Nanobody changes against a Pseudomonas winged helix-turn-helix regulator

An isoleucine in a loop just past a helix marked the centre of this site, where several residues of the starting nanobody met it. The target was a winged helix-turn-helix transcriptional regulator from a Pseudomonas species, possibly a single domain of the protein. All structures and binding outcomes here came from computer prediction, and none was measured experimentally.

Target sequence: MGLILRKNKIERPTNCPLTDVVDLLSKAWALAIIWNLSILPRRFGELRHDLPTISARVLSIRLHELEARGLVVRQPMQSPPPSSQYVLSALSQDFLPILNDLTKIGHRLTNMTPEYNEFS

Starting nanobody: QVQLQESGGGSVQAGGSLTLSCAASGYTDRIYSMGWFRQAPGKENEGVAAINIRIDRITYADSVKGRFTISRDNAKDTVYLRMNSLKPEDTAIYYCASLVIDKETEEVYMYWGQGTQVTVSS

Backbone model:
Amino acid sequence: MGLILRKNKIERPTNCPLTDVVDLLSKAWALAIIWNLSILPRRFGELRHDLPTISARVLSIRLHELEARGLVVRQPMQSPPPSSQYVLSALSQDFLPILNDLTKIGHRLTNMTPEYNEFS
Amino acid sequence: QVQLQESGGGSVQAGGSLTLSCAASGYTDRIYSMGWFRQAPGKENEGVAAINIRIDRITYADSVKGRFTISRDNAKDTVYLRMNSLKPEDTAIYYCASLVIDKETEEVYMYWGQGTQVTVSS
Repeated sequence: MGLILRKNKIERPTNCPLTDVVDLLSKAWALAIIWNLSILPRRFGELRHDLPTISARVLSIRLHELEARGLVVRQPMQSPPPSSQYVLSALSQDFLPILNDLTKIGHRLTNMTPEYNEFS
Repeated sequence: QVQLQESGGGSVQAGGSLTLSCAASGYTDRIYSMGWFRQAPGKENEGVAAINIRIDRITYADSVKGRFTISRDNAKDTVYLRMNSLKPEDTAIYYCASLVIDKETEEVYMYWGQGTQVTVSS
């Protein structure tokens, strides 16, 4: 009987980069905000209009968290009246093709689900 | 550092069509999105259509959905706005814009063209 039956697994680090990504993606509205910023800068009110069921408090909290993680940048608008707009960082722009590919996988899973049900 | 040149504007009667084009030059490898904005006399600048050129995600203003189509020519760094079923309220100066990110500084810029006039008469 070998004593090497114990697992030789690397202990999971407390700040694993995959865990950080999953934690971010699991927050309510985080992905929706990123998608709504994926094309053009948006003011706070414009994001609320685009996401009509989000509360102002939740939107503010999520934008702050996305800024703190370096995924969103808040910039002053160059024209009056003074206000801020939100844009995706370069890191978030690199993230978008990965998210886009995930949506393609999601469509494939959805199509499999109707086939497995054999109902329709 | 990014320069945008619009063309294709002009006058047309209501119900007509026009196609605008916008050619980007300079440091175009830093462009992430391109789009069209318009400004009518006495009104604020309004977004019309835009595309993220890395994933081809498109958005339209509600007022133009179904009538306008944005597209791009990847080989030429050019975007187009095909405008069908034009209405007098579409009369405006149309501006091309690009979203540029400097990967070294993380600064985000919007570059603008000079604009092209579109006039739709009833």

Residues were numbered sequentially along each chain, without an antibody numbering scheme. The isoleucine was target I39, followed in its loop by L40 and P41. The site also took in helical residues W35, S38 and the face running from A90 to N100, along with strand residues Q75 and V87. Each mutant was made from and compared with the template, meaning the best design up to that point, which at first was the starting nanobody.

S33K, in CDR1, was predicted to weaken binding greatly. The serine had lain against target I39 and hydrogen-bonded to its backbone, whereas the lysine mutant could not be placed reliably on the target. A long, charged side chain probably did not fit where a short hydroxyl had reached the main chain.

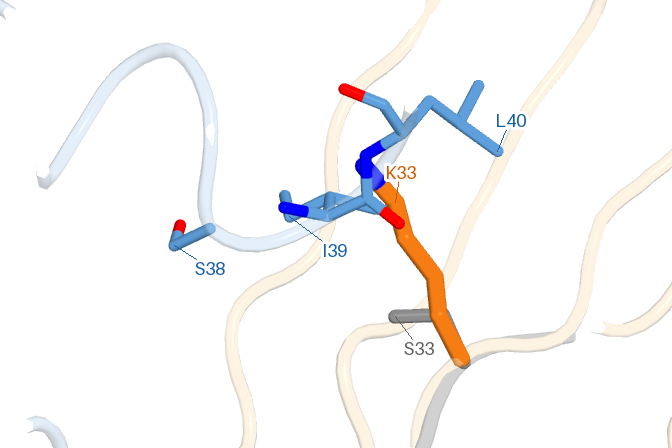
S33K laid onto the template's pose near target S38, I39 and L40, with the old side chain gray, the new one orange and target residues blue. Dashes in these pictures mark polar contacts in a single prediction; the description keeps to bonds found in a majority of the models.

With I55Y, in CDR2, computed binding went down sharply. The isoleucine had nestled among target W35, L96, P97 and N100, a largely hydrophobic patch between helices. No dependable pose emerged with tyrosine, whose longer, rigid ring and polar tip may have been too much for that space.

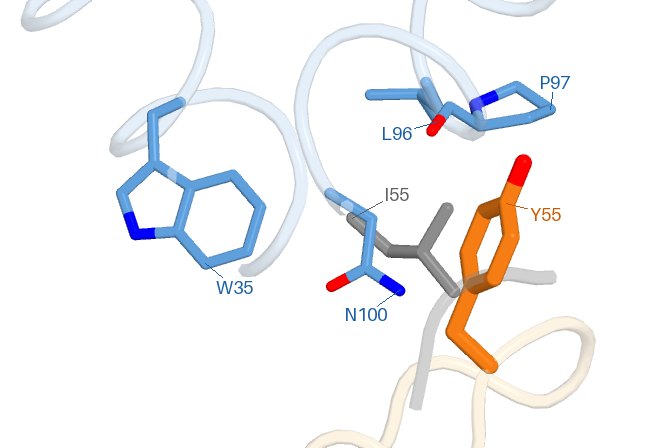
I55Y beside target W35, L96, P97 and N100.

The S33A mutant was predicted to bind more weakly. Alanine lacked the hydroxyl that had bonded to the backbone of target I39, and the mutant's placement was uncertain. Since alanine could hardly have crowded the site, the missing hydrogen bond was the likelier cause.

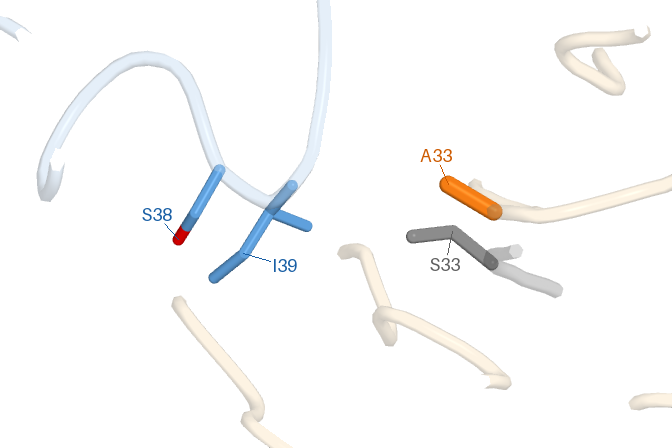
S33A with target S38 and I39.

N52F, in CDR2, was predicted to weaken binding by a wide margin. The asparagine had linked two parts of the target, hydrogen-bonding to the S38 backbone and to Q93 while resting against I39. Phenylalanine could make neither bond and needed more room, which plausibly explained why the model found no trustworthy pose.

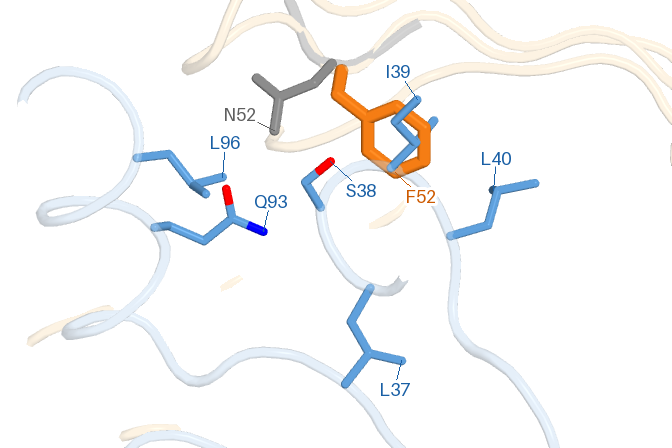
N52F laid onto the template's pose among target L37, S38, I39, L40, Q93 and L96.

Computed binding fell steeply with I51D, also in CDR2. The isoleucine had only grazed target I39, so its contacts did not explain why the mutant lacked a reliable pose. This position usually faces the core of a nanobody, and a charge there may have disturbed the support for the neighbouring CDR2 residues.

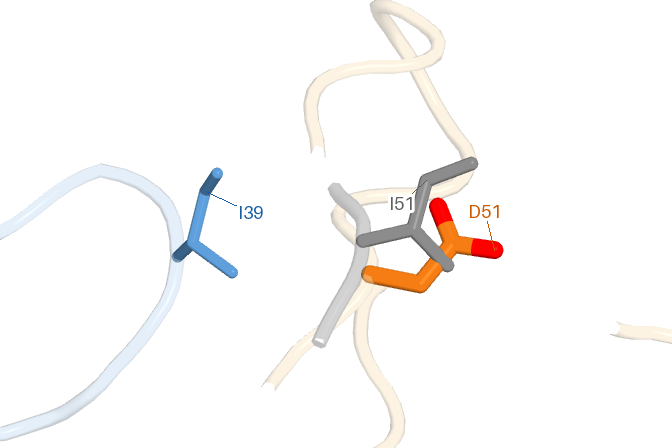
I51D near target I39.

L99F, in CDR3, left predicted binding about the same. The leucine had touched target P41, and the phenylalanine reached both L40 and P41. Elsewhere, nanobody K103 came against target A90, and nanobody E106 against target V73 and S89. The hydrophobic loop evidently had room for a ring, but the added contacts brought no clear advantage and the template kept its leucine.

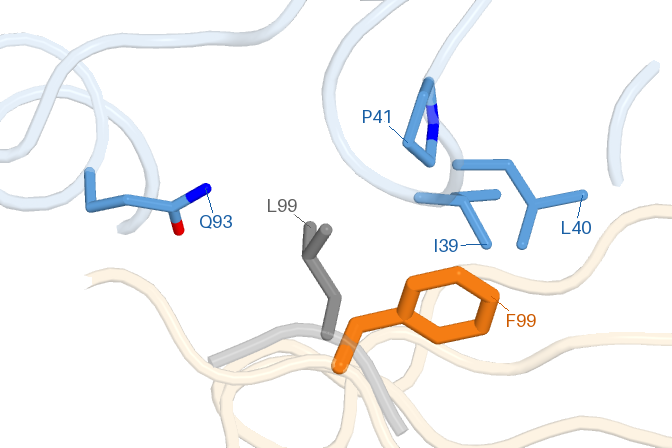
L99F with target I39, L40, P41 and Q93.

I101Q, in CDR3, was predicted to strengthen binding. The isoleucine had lain against target A90 and Q93, and the glutamine kept only the A90 contact. Meanwhile nanobody R30 gained a salt bridge with target D94, and nanobody L99 now reached target V87. A flexible, polar side chain may have suited this partly polar helix face and let the loops settle differently, so the benefit could have been indirect. This mutant became the template.

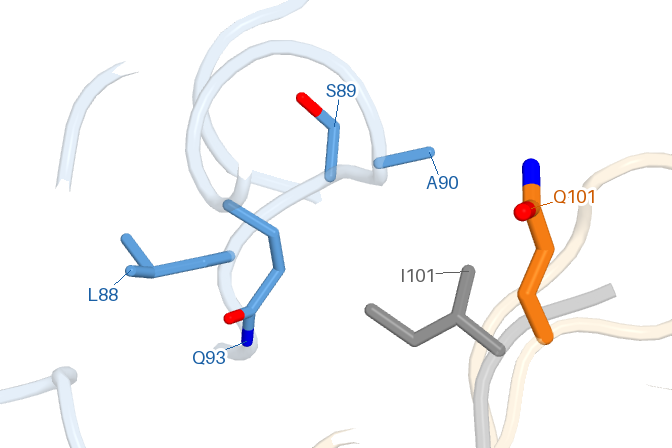
I101Q next to target L88, S89, A90 and Q93.

The L99K mutant was predicted to bind far more weakly than this new template. The leucine had spanned target P41 and V87, and with lysine the complex had no convincing pose. Neither of those nonpolar side chains could have compensated a positive charge held between them.

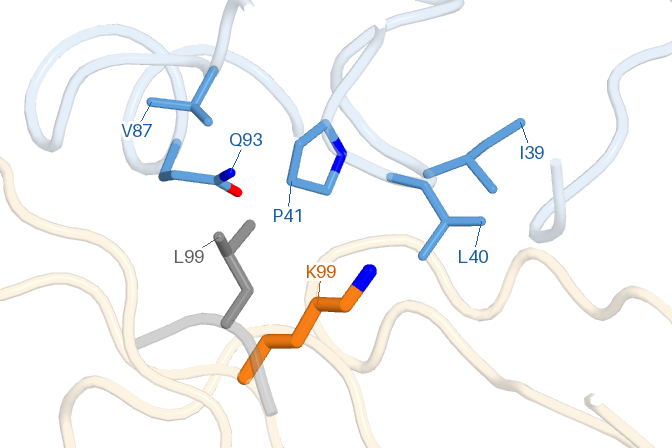
L99K with target I39, L40, P41, V87 and Q93.

For V108E, in CDR3, computed binding dropped heavily. The valine had leaned on target V87 while its backbone hydrogen-bonded to target Q75. Glutamate could in principle have kept that backbone bond, yet the mutant could not be positioned with confidence. Putting a carboxylate against a hydrophobic strand residue was the probable cost.

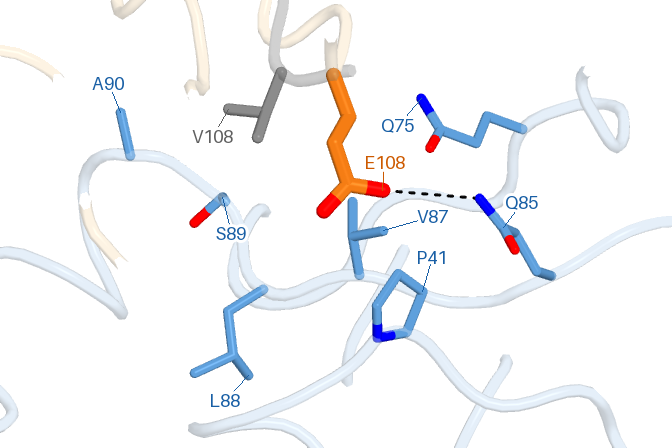
V108E among target P41, Q75, Q85, V87, L88, S89 and A90.

L99S was predicted to weaken binding severely. Where leucine had touched target P41 and V87, serine made no lasting contact with the target. A new backbone hydrogen bond between nanobody N45 and target R43 did not make up the difference. Serine was uncharged, so this result suggested that the position needed nonpolar bulk as well as freedom from charge.

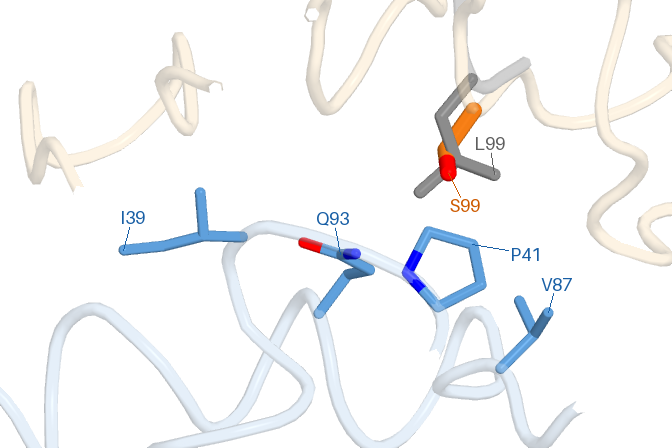
L99S with target I39, P41, V87 and Q93.

T59Y, in CDR2, made no appreciable difference to computed binding. The threonine had touched target I39, and the tyrosine extended along I39, L40 and R42. The backbone bond between nanobody N45 and target R43 appeared here too. The position seemed open enough to accept a large ring without profiting from it, and the template kept its threonine.

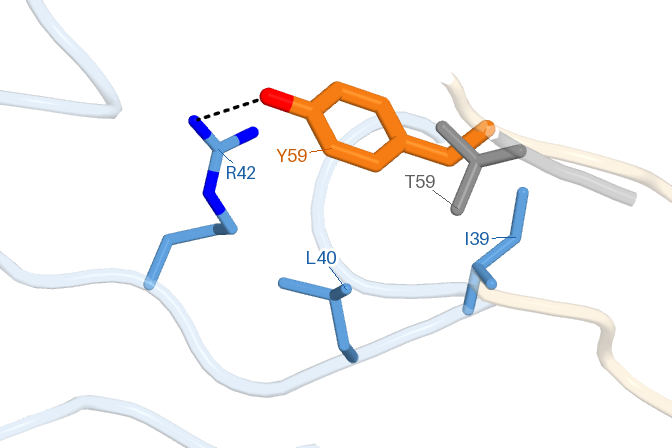
T59Y alongside target I39, L40 and R42.

S33A, now made on the template carrying Q101, was again predicted to weaken binding. This time a pose was available, in which the alanine only brushed target I39 and the hydrogen bond to its backbone was gone. Nanobody N52 also lost its contact with I39 and its bond to target Q93, and nanobody R30 lost its salt bridge with target D94. The serine hydroxyl thus seemed to help hold its neighbours in place.

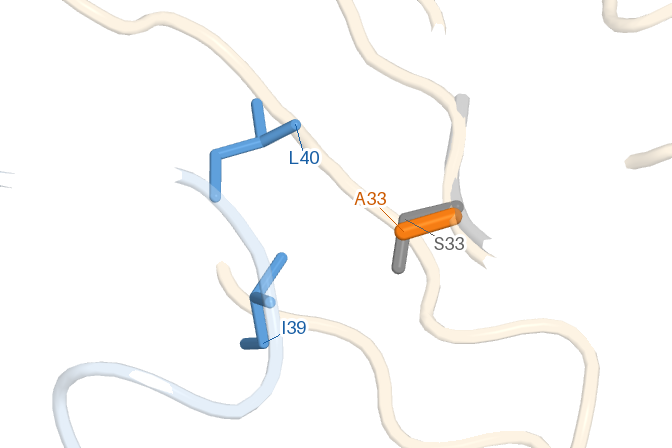
S33A near target I39 and L40, with the earlier nanobody laid onto the mutant's pose.

Computed binding went down with Q101Y. The tyrosine touched target A90 just as the glutamine had, but the salt bridge between nanobody R30 and target D94 disappeared. Glutamine had now done better than both isoleucine and tyrosine, and was the only one of the three accompanied by that bridge. Its flexibility may have mattered more than covering A90 with a larger surface.

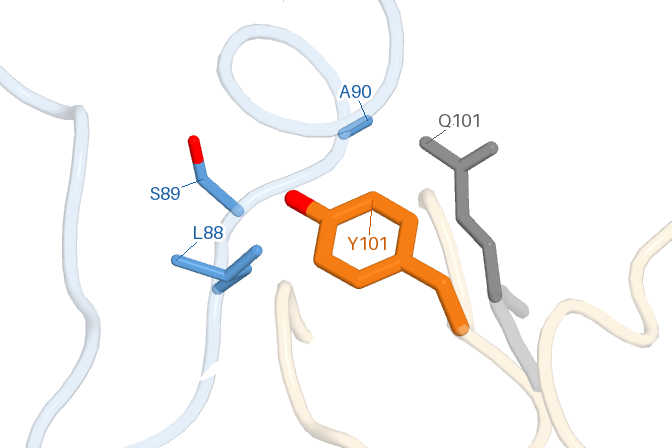
Q101Y next to target L88, S89 and A90.

The S33N mutant was predicted to bind more weakly. The asparagine kept the serine's hydrogen bond to the target I39 backbone and added bonds to the S38 backbone and Q93, while nanobody N52 lost its contact with I39. Because S38 and Q93 were already partners of N52, the two asparagines may have competed for the same space. Extra hydrogen bonds were not enough to improve on the smaller serine.

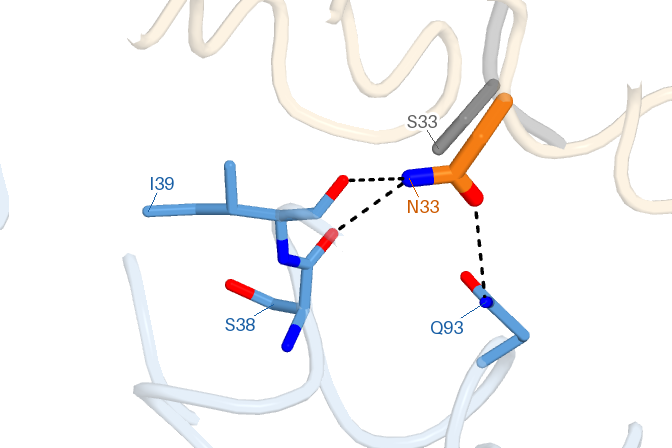
S33N with target S38, I39 and Q93.

L99T was predicted to weaken binding. The threonine still touched target P41 but fell short of V87, and nanobody N52 lost its contact with target I39. The loss was smaller than with serine, perhaps because threonine's methyl group preserved some nonpolar contact. This fitted the other changes at the position, where only the large, hydrophobic phenylalanine had matched leucine.

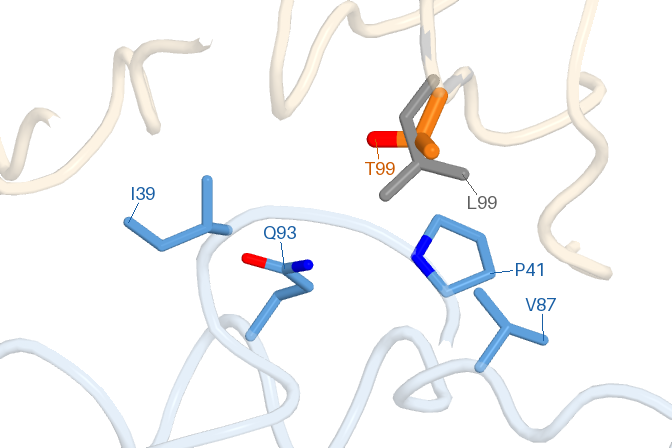
L99T with target I39, P41, V87 and Q93.

With V100T, in CDR3, computed binding went up. Neither valine nor threonine made a persistent contact with the target, so direct contacts did not explain the gain, although nanobody Y109 newly came against target Q75. Threonine has nearly the shape of valine with a hydroxyl in place of a methyl, and it may have altered how the CDR3 loop sat. The change was kept.

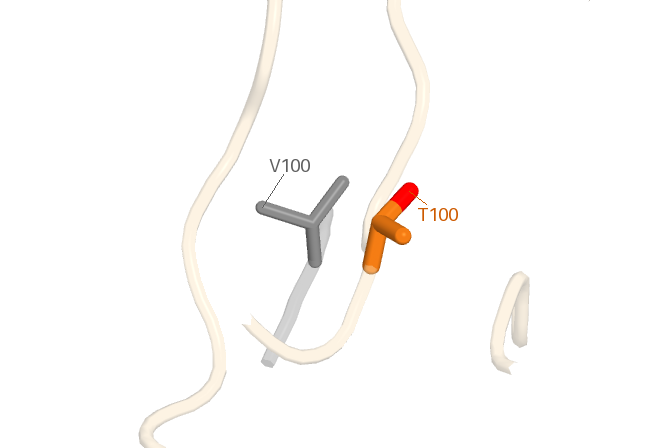
V100T, with no target residue close enough to be drawn.

The best design overall carried I101Q and V100T and was predicted to bind much more tightly than the starting nanobody, with moderate confidence in its modelled interface. The R30 salt bridge seen after I101Q was not among its final contacts, so that bridge remained a tentative explanation.

Final nanobody: QVQLQESGGGSVQAGGSLTLSCAASGYTDRIYSMGWFRQAPGKENEGVAAINIRIDRITYADSVKGRFTISRDNAKDTVYLRMNSLKPEDTAIYYCASLTQDKETEEVYMYWGQGTQVTVSS

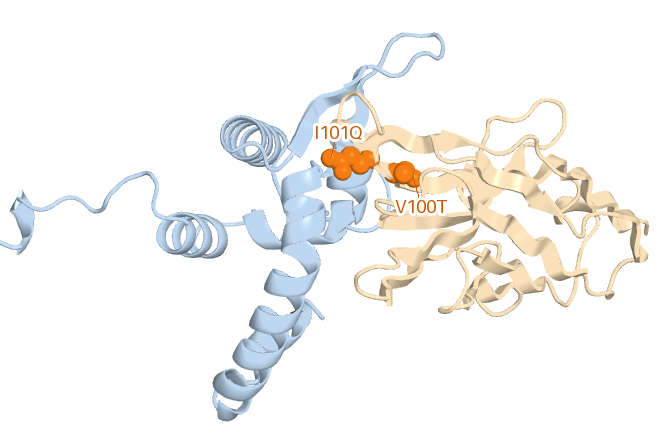
The whole final complex, with the target pale blue, the nanobody pale orange and the side chains that differ from the start shown as orange spheres.

The predictions favored small, well-placed polar side chains against the target's S38 and I39 backbone: serine at nanobody position 33, and asparagine at 52, which also reached target Q93. They favored hydrophobic side chains around that centre, with isoleucine at 55 against target W35, L96 and P97, leucine or phenylalanine at 99 against P41, and valine at 108 against V87. Nanobody R54 paired with target D94, R57 bonded to target W35 and S38, and F37, A50 and M110 covered target L40, though none of these was tested by a change.

In CDR3, the predictions preferred glutamine at 101 beside target A90 and threonine at 100, away from direct contact. They disfavored charges at 33, 51, 99 and 108, aromatic rings at 52, 55 and 101, small polar residues at 99, and both alanine and asparagine in place of S33. Rings were tolerated at 59 and 99, but touching more of the target did not by itself raise computed binding.